Engineer: The target is a nuclear transport factor 2 family protein from Pseudomonadota.

Target sequence: MKPFRTPVPRRAALRAALAAAALALAGCAGLQPLTTEQIVGQRAEARWDELIKGDFEKAWAYTQPGFRAIVKSGDYRKRFGSGQWLGAQIHQVKCQAERCTVSVRLTSRILAPKFAGQDIVGYVEETWVREDGQWWYYQAL

Starting binder sequence: SDEEKLRKMKKLFKKYNLSEEVIKKFMDMFEGYKAGKDYTPKDFVKLSEGFNQDALKALLEVLEIIA

Backbone model:
């Protein structure tokens, strides 16, 4: 049996090189900018997630500046009944330069006793507006 | 009574500032309900096409009234 000092295994060096290359490729893939539709869709989804959780203060923060100047975060909850939304899915986003229309697929629970245990799936439309370099949910006063 | 239900529905129409088109859809639904129509979840999905959030909330409250 020959005494032999083994160099660093090529398999370990190769794995390290491949891992580094994979990380570099993932980083490069993340350089593509989001489209306006993607930005607005992500913000609309985030707002609905807060509404479904019942965090109306966080949902309020997505409304346009003019609305937030008039209706305070603590009062936003009054615009919603008891939490009835089970789920929300962004279906479509269509954007112009300063305005987007967002179609949201909503799942709601019917609480009326005669129809209890039934869910409604419907599509609602939202308007999002660009103001001060940001996209905001347009909340009518 | 049907008259009381109608009064409650009309209060909701004002509360949510519903359009005449949406109000007509609710009134037609109420007439069908009075006539014994057996509504299904698909009927409410169809009814609610194009509703904004206020109109959809109004629908859920109307279902509480007529049930």
């Amino acid at each position: 049996m020959k005494p032999f000092r083994t160099p660093v295994p090529r398999r370990a060096a190769l794995r390290a090189a491949l891992a580094a290359a994979a990380l570099a490729l993932a980083g490069c893939a993340g350089l593509q900018p989001l489209t306006t539709e993607q930005i607005v869709g992500q913000r609309a989804e985030a707002r609905w997630d807060e509404l479904i959780k019942g965090d109306f203060e966080k949902a309020w923060a997505y409304t346009q500046p003019g609305f937030r100047a008039i209706v305070k975060s603590g009062d936003y909850r009054k615009r919603f009944g008891s939490g009835q939304w089970l789920g929300a899915q962004i279906h479509q986003v269509k954007c112009q330069a300063e305005r987007c229309t967002v179609s949201v697929r909503l799942t709601s629970r019917i609480l009326a006793p005669k129809f209890a245990g039934q869910d409604i799936v419907g599509y609602v439309e939202e308007t999002w507006v660009r103001e001060d370099g940001q996209w905001w949910y347009y909340q009518a006063l | 009574s049907d008259e009381e239900k109608l009064r409650k529905m009309k209060k909701l129409f004002k509360k949510y500032n519903l359009s005449e088109e949406v109000i007509k859809k609710f009134m037609d639904m109420f007439e069908g309900y009075k006539a014994g129509k057996d509504y299904t979840p698909k009927d409410f999905v169809k009814l609610s096409e194009g509703f904004n959030q206020d109109a959809l909330k109004a629908l859920l409250e109307v279902l509480e009234i007529i049930a």

Analyst: Nothing here is measured in an assay; all structures and effects on binding are computed predictions.

Engineer: Is the Ala67→Val variant, altered at the binder's C-terminus, going to bind the target worse?

Analyst: No, it is predicted to bind about equally. The starting design has no reliable placement on the target. Val67 rests against the target's Ala112, Lys114 and Phe115, but that brings no clear gain, so it is not kept.

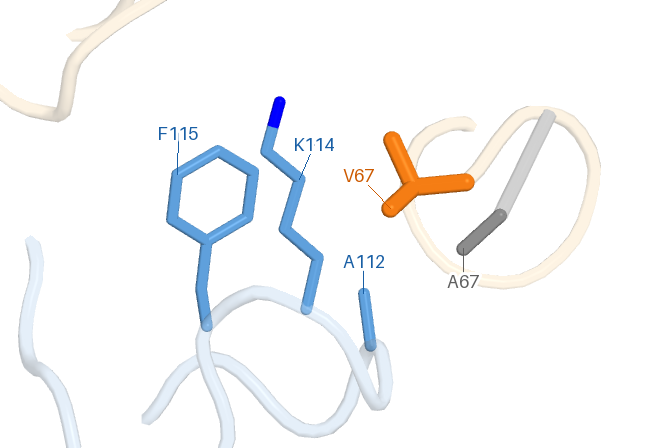
Ala67→Val, with the old side chain in gray, the new one in orange, and target Ala112, Lys114 and Phe115 in blue. The close-ups each come from a single predicted structure, whose polar contacts are dashed; only those that persist from model to model count as bonds in the text.

Engineer: Sort Gly50→Ala + Lys57→Leu + Glu64→Asn into one of three bins: stronger binder, weaker binder, or no change.

Analyst: No change is predicted. The binder gains a methyl group in a loop and loses two charges from helix 4, yet its placement stays uncertain.

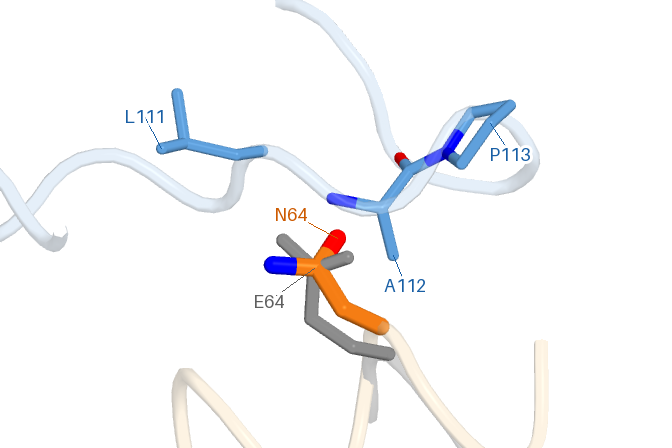
Glu64→Asn, with target Leu111, Ala112 and Pro113.

Engineer: Would Pro41→Lys + Asn52→Leu + Leu63→Arg be considered affinity-maturing?

Analyst: No, it erodes predicted affinity. Binder helices 3 and 4 each gain a positive charge, and the loop between them becomes more hydrophobic. With simultaneous mutations and no dependable pose, none can be singled out.

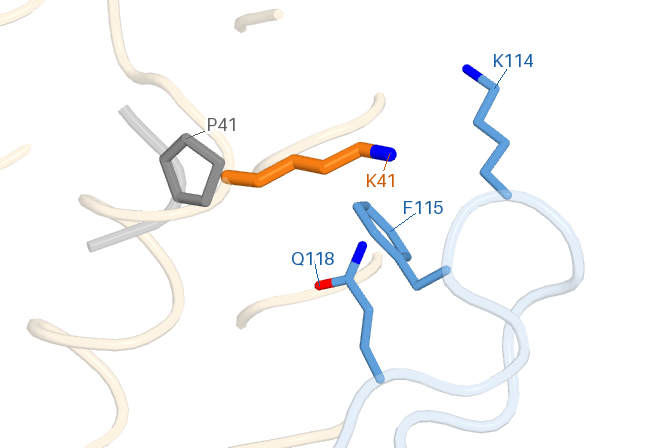
Pro41→Lys, with the old binder laid onto the new pose beside target Lys114, Phe115 and Gln118.

Engineer: State whether Gln53→Arg is favourable or unfavourable for binding.

Analyst: Neither; it looks neutral in the prediction. A longer, charged side chain replaces an amide in binder helix 4 without settling where the binder sits. Gln53 stays.

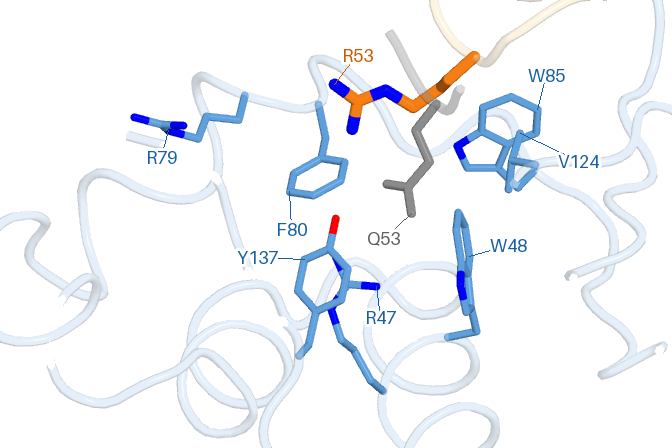
Gln53→Arg, with target residues including Arg47, Trp48, Phe80 and Tyr137.

Engineer: Could Glu64→Tyr cost the binder some of its grip on the target?

Analyst: No, the modelled grip stays about as before. Trading an acid for an aromatic ring on helix 4 leaves the pose unresolved, and the mutation is set aside.

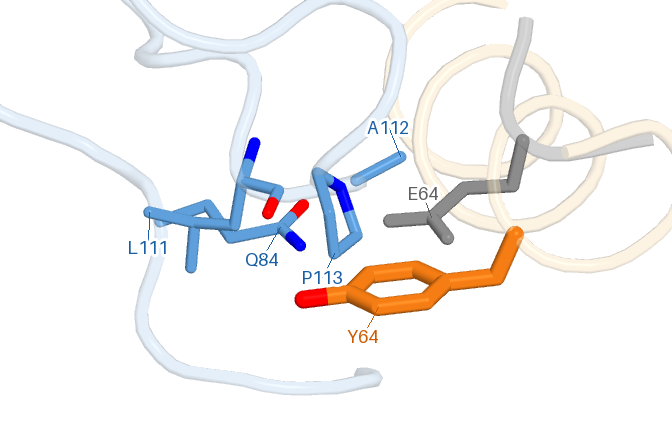
Glu64→Tyr, with target Gln84, Leu111, Ala112 and Pro113.

Engineer: Is the Val45→Leu variant going to bind worse?

Analyst: Yes, worse, by prediction. This position on binder helix 3 stays hydrophobic and grows by one carbon. There are no trustworthy contacts to explain the loss.

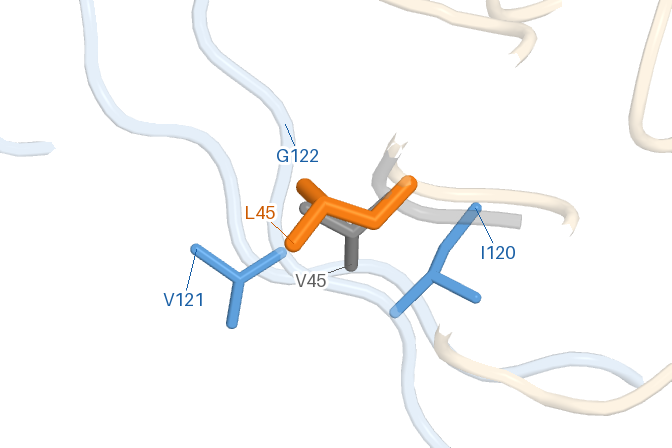
Val45→Leu, with target Ile120, Val121 and Gly122.

Engineer: Which bin takes Glu64→Gly: stronger, weaker, or no change?

Analyst: Weaker binder, as computed. Neither version docks convincingly. Since asparagine and tyrosine are tolerated here, glycine's tendency to destabilise a helix is a likelier cause than the lost charge.

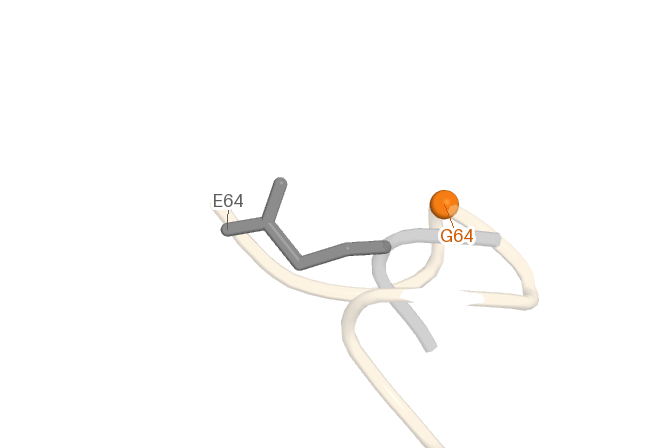
Glu64→Gly, with the old binder laid onto the new pose and no target residue near enough to draw.

Engineer: Would Phe44→Leu count as an affinity-maturing change?

Analyst: No, predicted affinity stays flat. A smaller hydrophobic side chain replaces the ring on binder helix 3, and the binding mode remains unclear.

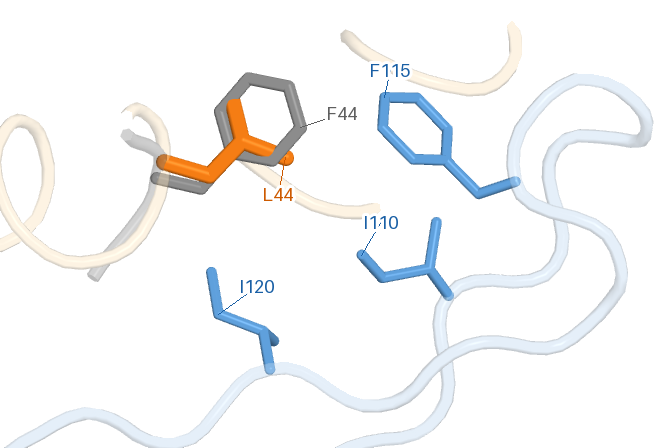
Phe44→Leu, with target Ile110, Phe115 and Ile120.

Engineer: Is Pro41→Tyr + Phe51→Met + Leu63→Arg favourable or unfavourable?

Analyst: Unfavourable, the prediction says. The mutations fall in binder helix 3, the following loop and helix 4, and give no reliable pose. Both variants containing Arg63 fare worse, but both also replace Pro41, so the cause is open. The start remains the best design so far.

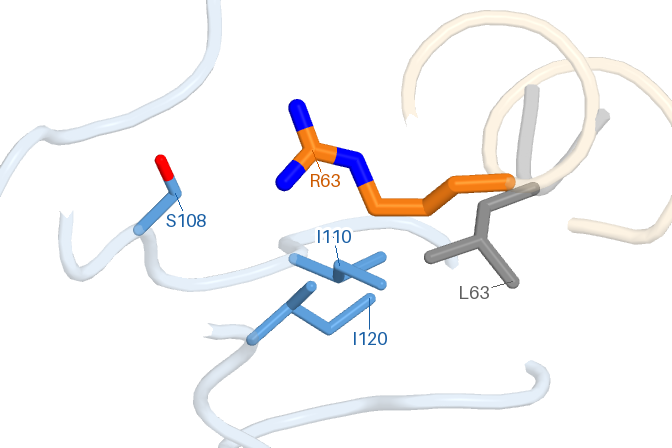
Leu63→Arg, with the old binder laid onto the new pose beside target Ser108, Ile110 and Ile120.

Engineer: Could Ala67→Phe cost the binder some grip?

Analyst: No, the predicted grip tightens. The binder now has a definite pose, with its terminal Phe67 against the target's Lys114 and Phe115. Valine reaches these residues too without a gain, which suggests that a broad ring better suits the lysine's hydrocarbon stem and the neighbouring aromatic. Phe67 is carried forward.

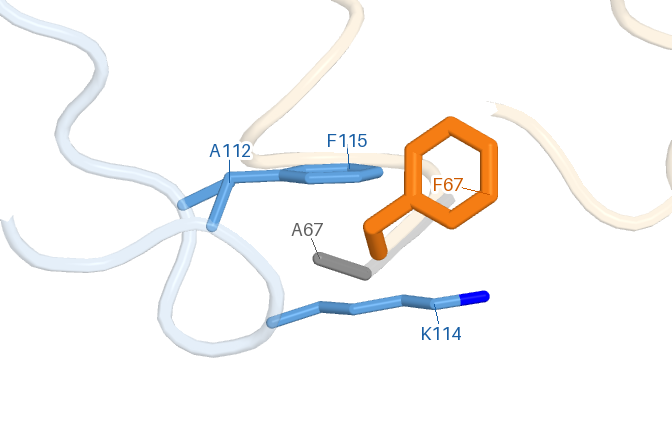
Ala67→Phe, with target Ala112, Lys114 and Phe115.

Engineer: On that background, is Val45→Glu going to bind worse?

Analyst: No, it is expected to bind better. The binder's Val45 only grazes target Ile120 and Val121, whereas Glu45 lies against both and hydrogen-bonds to the Val121 backbone. A strand's exposed backbone can offer a carboxylate a partner that valine and leucine cannot use, which may explain the gain. Binder Pro41 also picks up target Ile110, while binder Lys57 leaves target Gly83. Glu45 joins the best design so far.

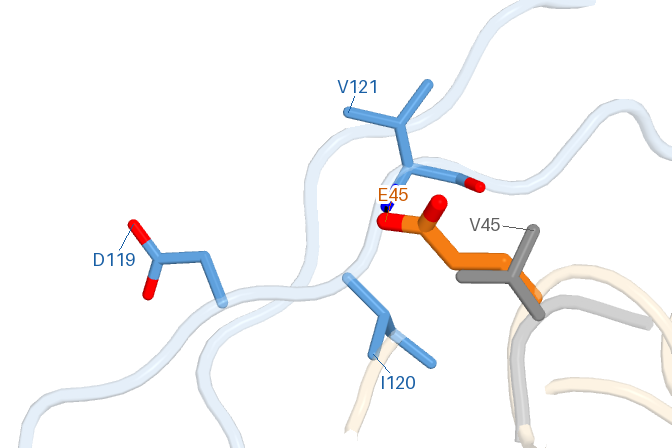
Val45→Glu, with target Asp119, Ile120 and Val121.

Engineer: Sort Leu60→Val, in binder helix 4: stronger, weaker, or no change.

Analyst: A weaker binder is predicted. Leu60 sits against target Ser108 and Ile120, while the shorter valine only brushes Ser108 and Arg109, apparently lacking the reach. Binder Leu56 gains contact with target Trp85, but binder Gln53 loses its hydrogen bond to target Arg47. Leu60 stays.

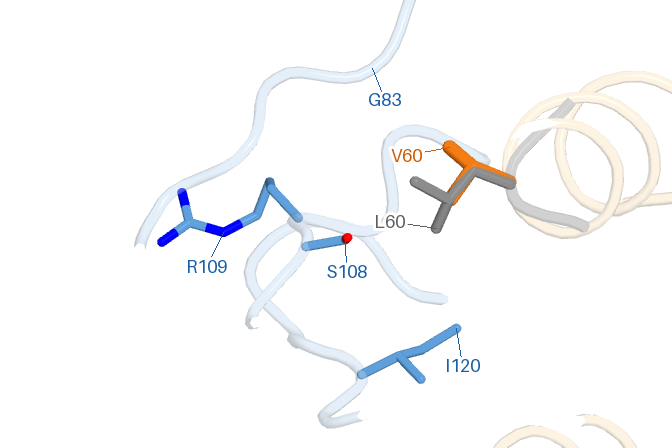
Leu60→Val, with target Gly83, Ser108, Arg109 and Ile120.

Engineer: Would Pro41→Asp + Leu60→Tyr + Leu63→Lys mature affinity?

Analyst: No, predicted affinity falls sharply. Beforehand, binder Pro41 meets target Ile110, Phe115 and Gln118, binder Leu60 meets target Ser108 and Ile120, and binder Leu63 skims target Ile110 and Ala112. Afterwards no credible pose remains. Two charges and a bulkier ring may be too much for this largely hydrophobic surface, though their effects cannot be separated. All are dropped.

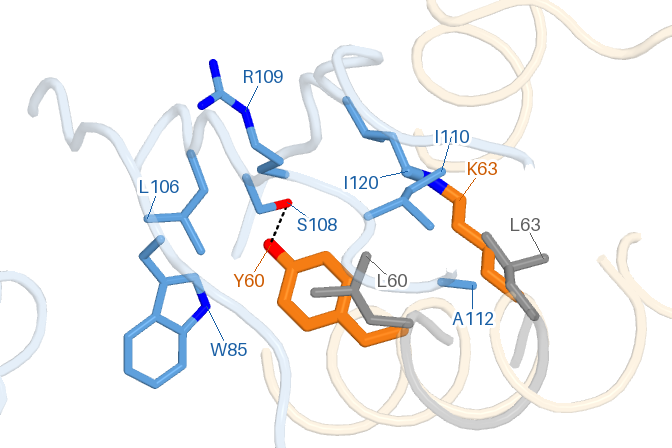
Leu60→Tyr and Leu63→Lys, with target residues including Trp85, Ser108, Ile110 and Ile120.

Engineer: State whether Lys15→Asp + Pro41→Val + Lys57→Ser is favourable or unfavourable.

Analyst: Favourable, as modelled. Binder Val41 keeps proline's contacts with target Ile110 and Gln118 and exchanges Phe115 for Ile120, so a branched hydrophobic group now meets both isoleucines. Binder Ser57 touches target Phe80 just as lysine does, and position 15, in binder helix 1, has no lasting contact either way. The binder's Leu56 and Leu60 also gain target Trp85. No single mutation can take the credit, and all three are carried forward.

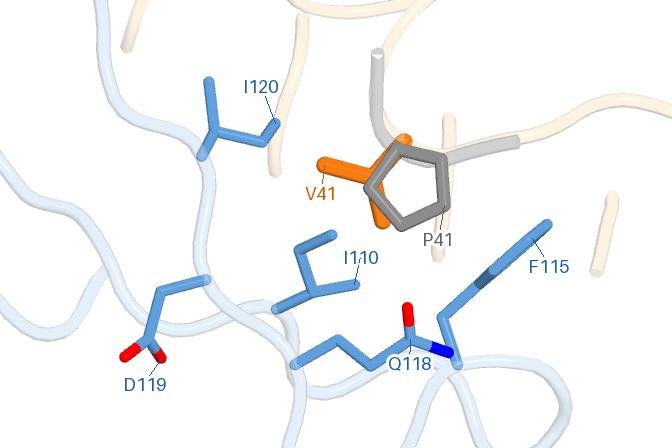
Pro41→Val, with target Ile110, Phe115, Gln118, Asp119 and Ile120.

Engineer: Could Asn17→Ser, in a binder loop, loosen the grip?

Analyst: No, the computed grip is much as before. Asn17 makes glancing contact with target Leu141, and serine has no steady partner. Binder Gln53 loses a hydrogen bond to target Tyr137, and binder Glu61 parts from target Gly81, so these contacts appear dispensable. Asn17 is retained.

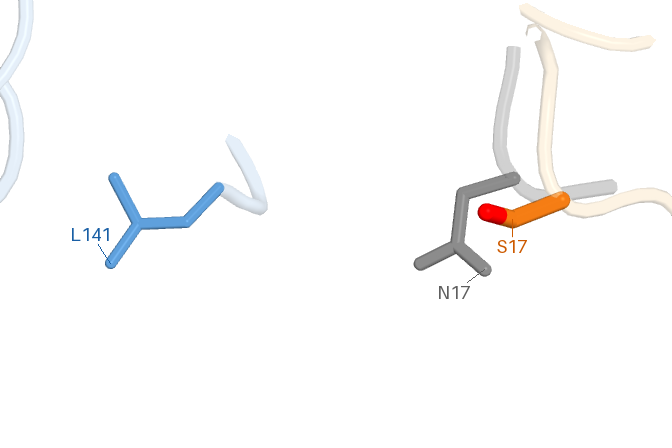
Asn17→Ser, with target Leu141.

Engineer: Is the Glu61→Ala variant going to bind worse?

Analyst: No, about equally, by prediction. Glu61, on binder helix 4, leans on target Gly81, a contact that alanine gives up. The bond from binder Gln53 to target Tyr137 again disappears at no evident cost. The best design so far is unchanged.

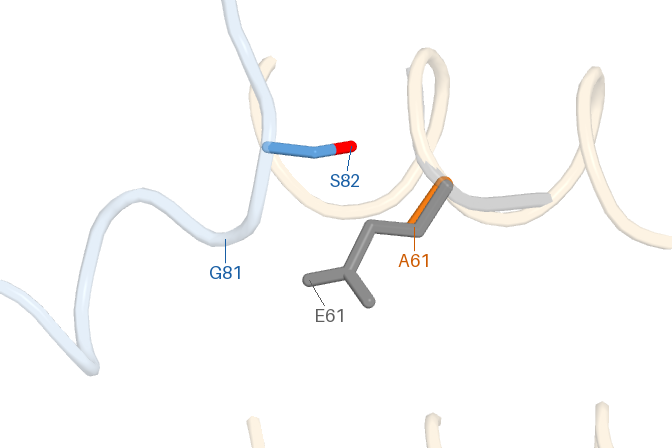
Glu61→Ala, with target Gly81 and Ser82.

Engineer: Where does Leu56→Phe belong: stronger, weaker, or no change?

Analyst: Stronger binder, in the prediction. Leu56, on binder helix 4, contacts target Trp85, Leu106 and Val124. Phenylalanine holds these and extends to target Ile120 and Gly122. Glycine has no side chain, so it plausibly leaves room on the strand for a ring to fill. Binder Gln53 loses its bond to target Tyr137 here too. Phe56 is kept.

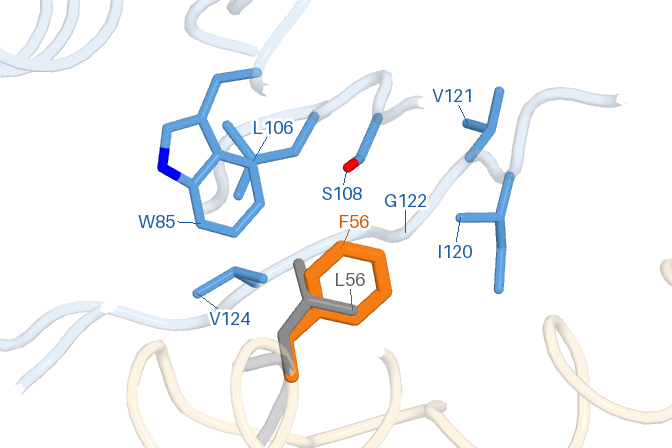
Leu56→Phe, with target residues including Trp85, Leu106, Ile120, Gly122 and Val124.

Engineer: Would Phe44→Leu be affinity-maturing on this background?

Analyst: No, expected affinity stays flat. Either side chain nestles against target Phe115, suggesting that this contact does not require a ring. Binder Glu64 gains contact with target Ala112 without a clear benefit, and Phe44 stays.

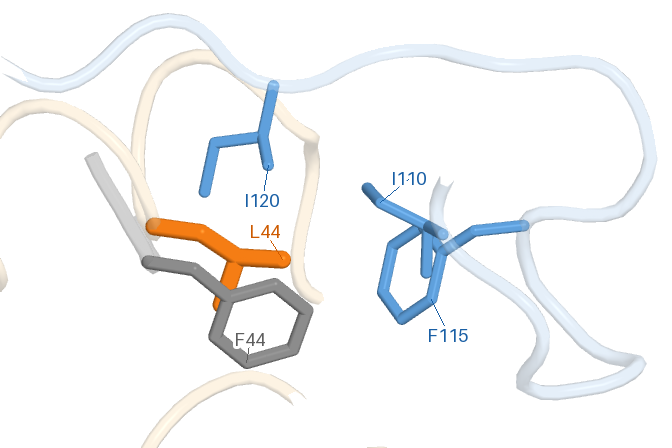
Phe44→Leu, with target Ile110, Phe115 and Ile120.

Engineer: Which design ranks best overall?

Analyst: The one carrying Lys15→Asp + Pro41→Val + Val45→Glu + Leu56→Phe + Lys57→Ser + Ala67→Phe. It is predicted to bind far better than the start, with a confidently modelled interface.

Its sequence: SDEEKLRKMKKLFKDYNLSEEVIKKFMDMFEGYKAGKDYTVKDFEKLSEGFNQDAFSALLEVLEIIF

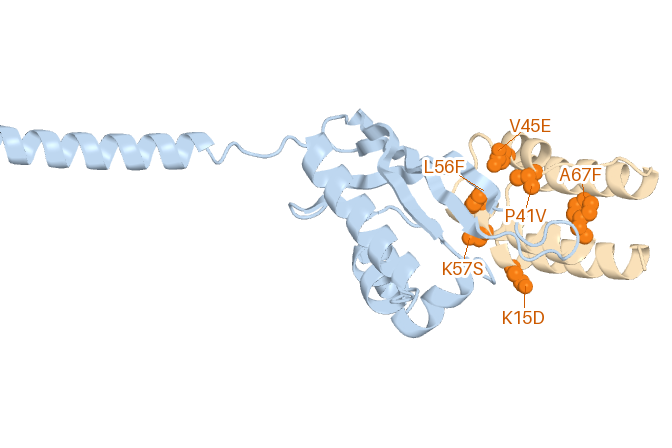
The whole final complex, with the target in pale blue, the binder in pale orange, and side chains that differ from the start as orange spheres.

Engineer: What does this target want from a binder?

Analyst: The predictions favour hydrophobic coverage of its strands and adjoining loops, with a polar anchor. Three binder residues have support from single mutations: Phe56 on the target patch around Trp85, Leu106 and Gly122, Phe67 against target Lys114 and Phe115, and Glu45 bonded to the backbone of target Val121. Binder position 60 favours leucine over valine, beside target Trp85 and Ser108. Binder Val41 fits against target Ile110 and Ile120, though its benefit is not isolated, and position 44 accepts phenylalanine or leucine.

Polar links surround that core in the modelled complex. Binder Asp38 forms a salt bridge with target Lys114, and binder Phe51 pairs backbone to backbone with target Glu125. The binder's Tyr16, Gln53 and Glu64 hydrogen-bond to the target's Gly81 backbone, Arg47 and Ser82, respectively.

On the binder, the predictions argue against shortening Leu60 and, in the starting background, against leucine at 45 or glycine at 64. Charges at 41 and 63 also look risky, though that evidence comes only from combined mutations.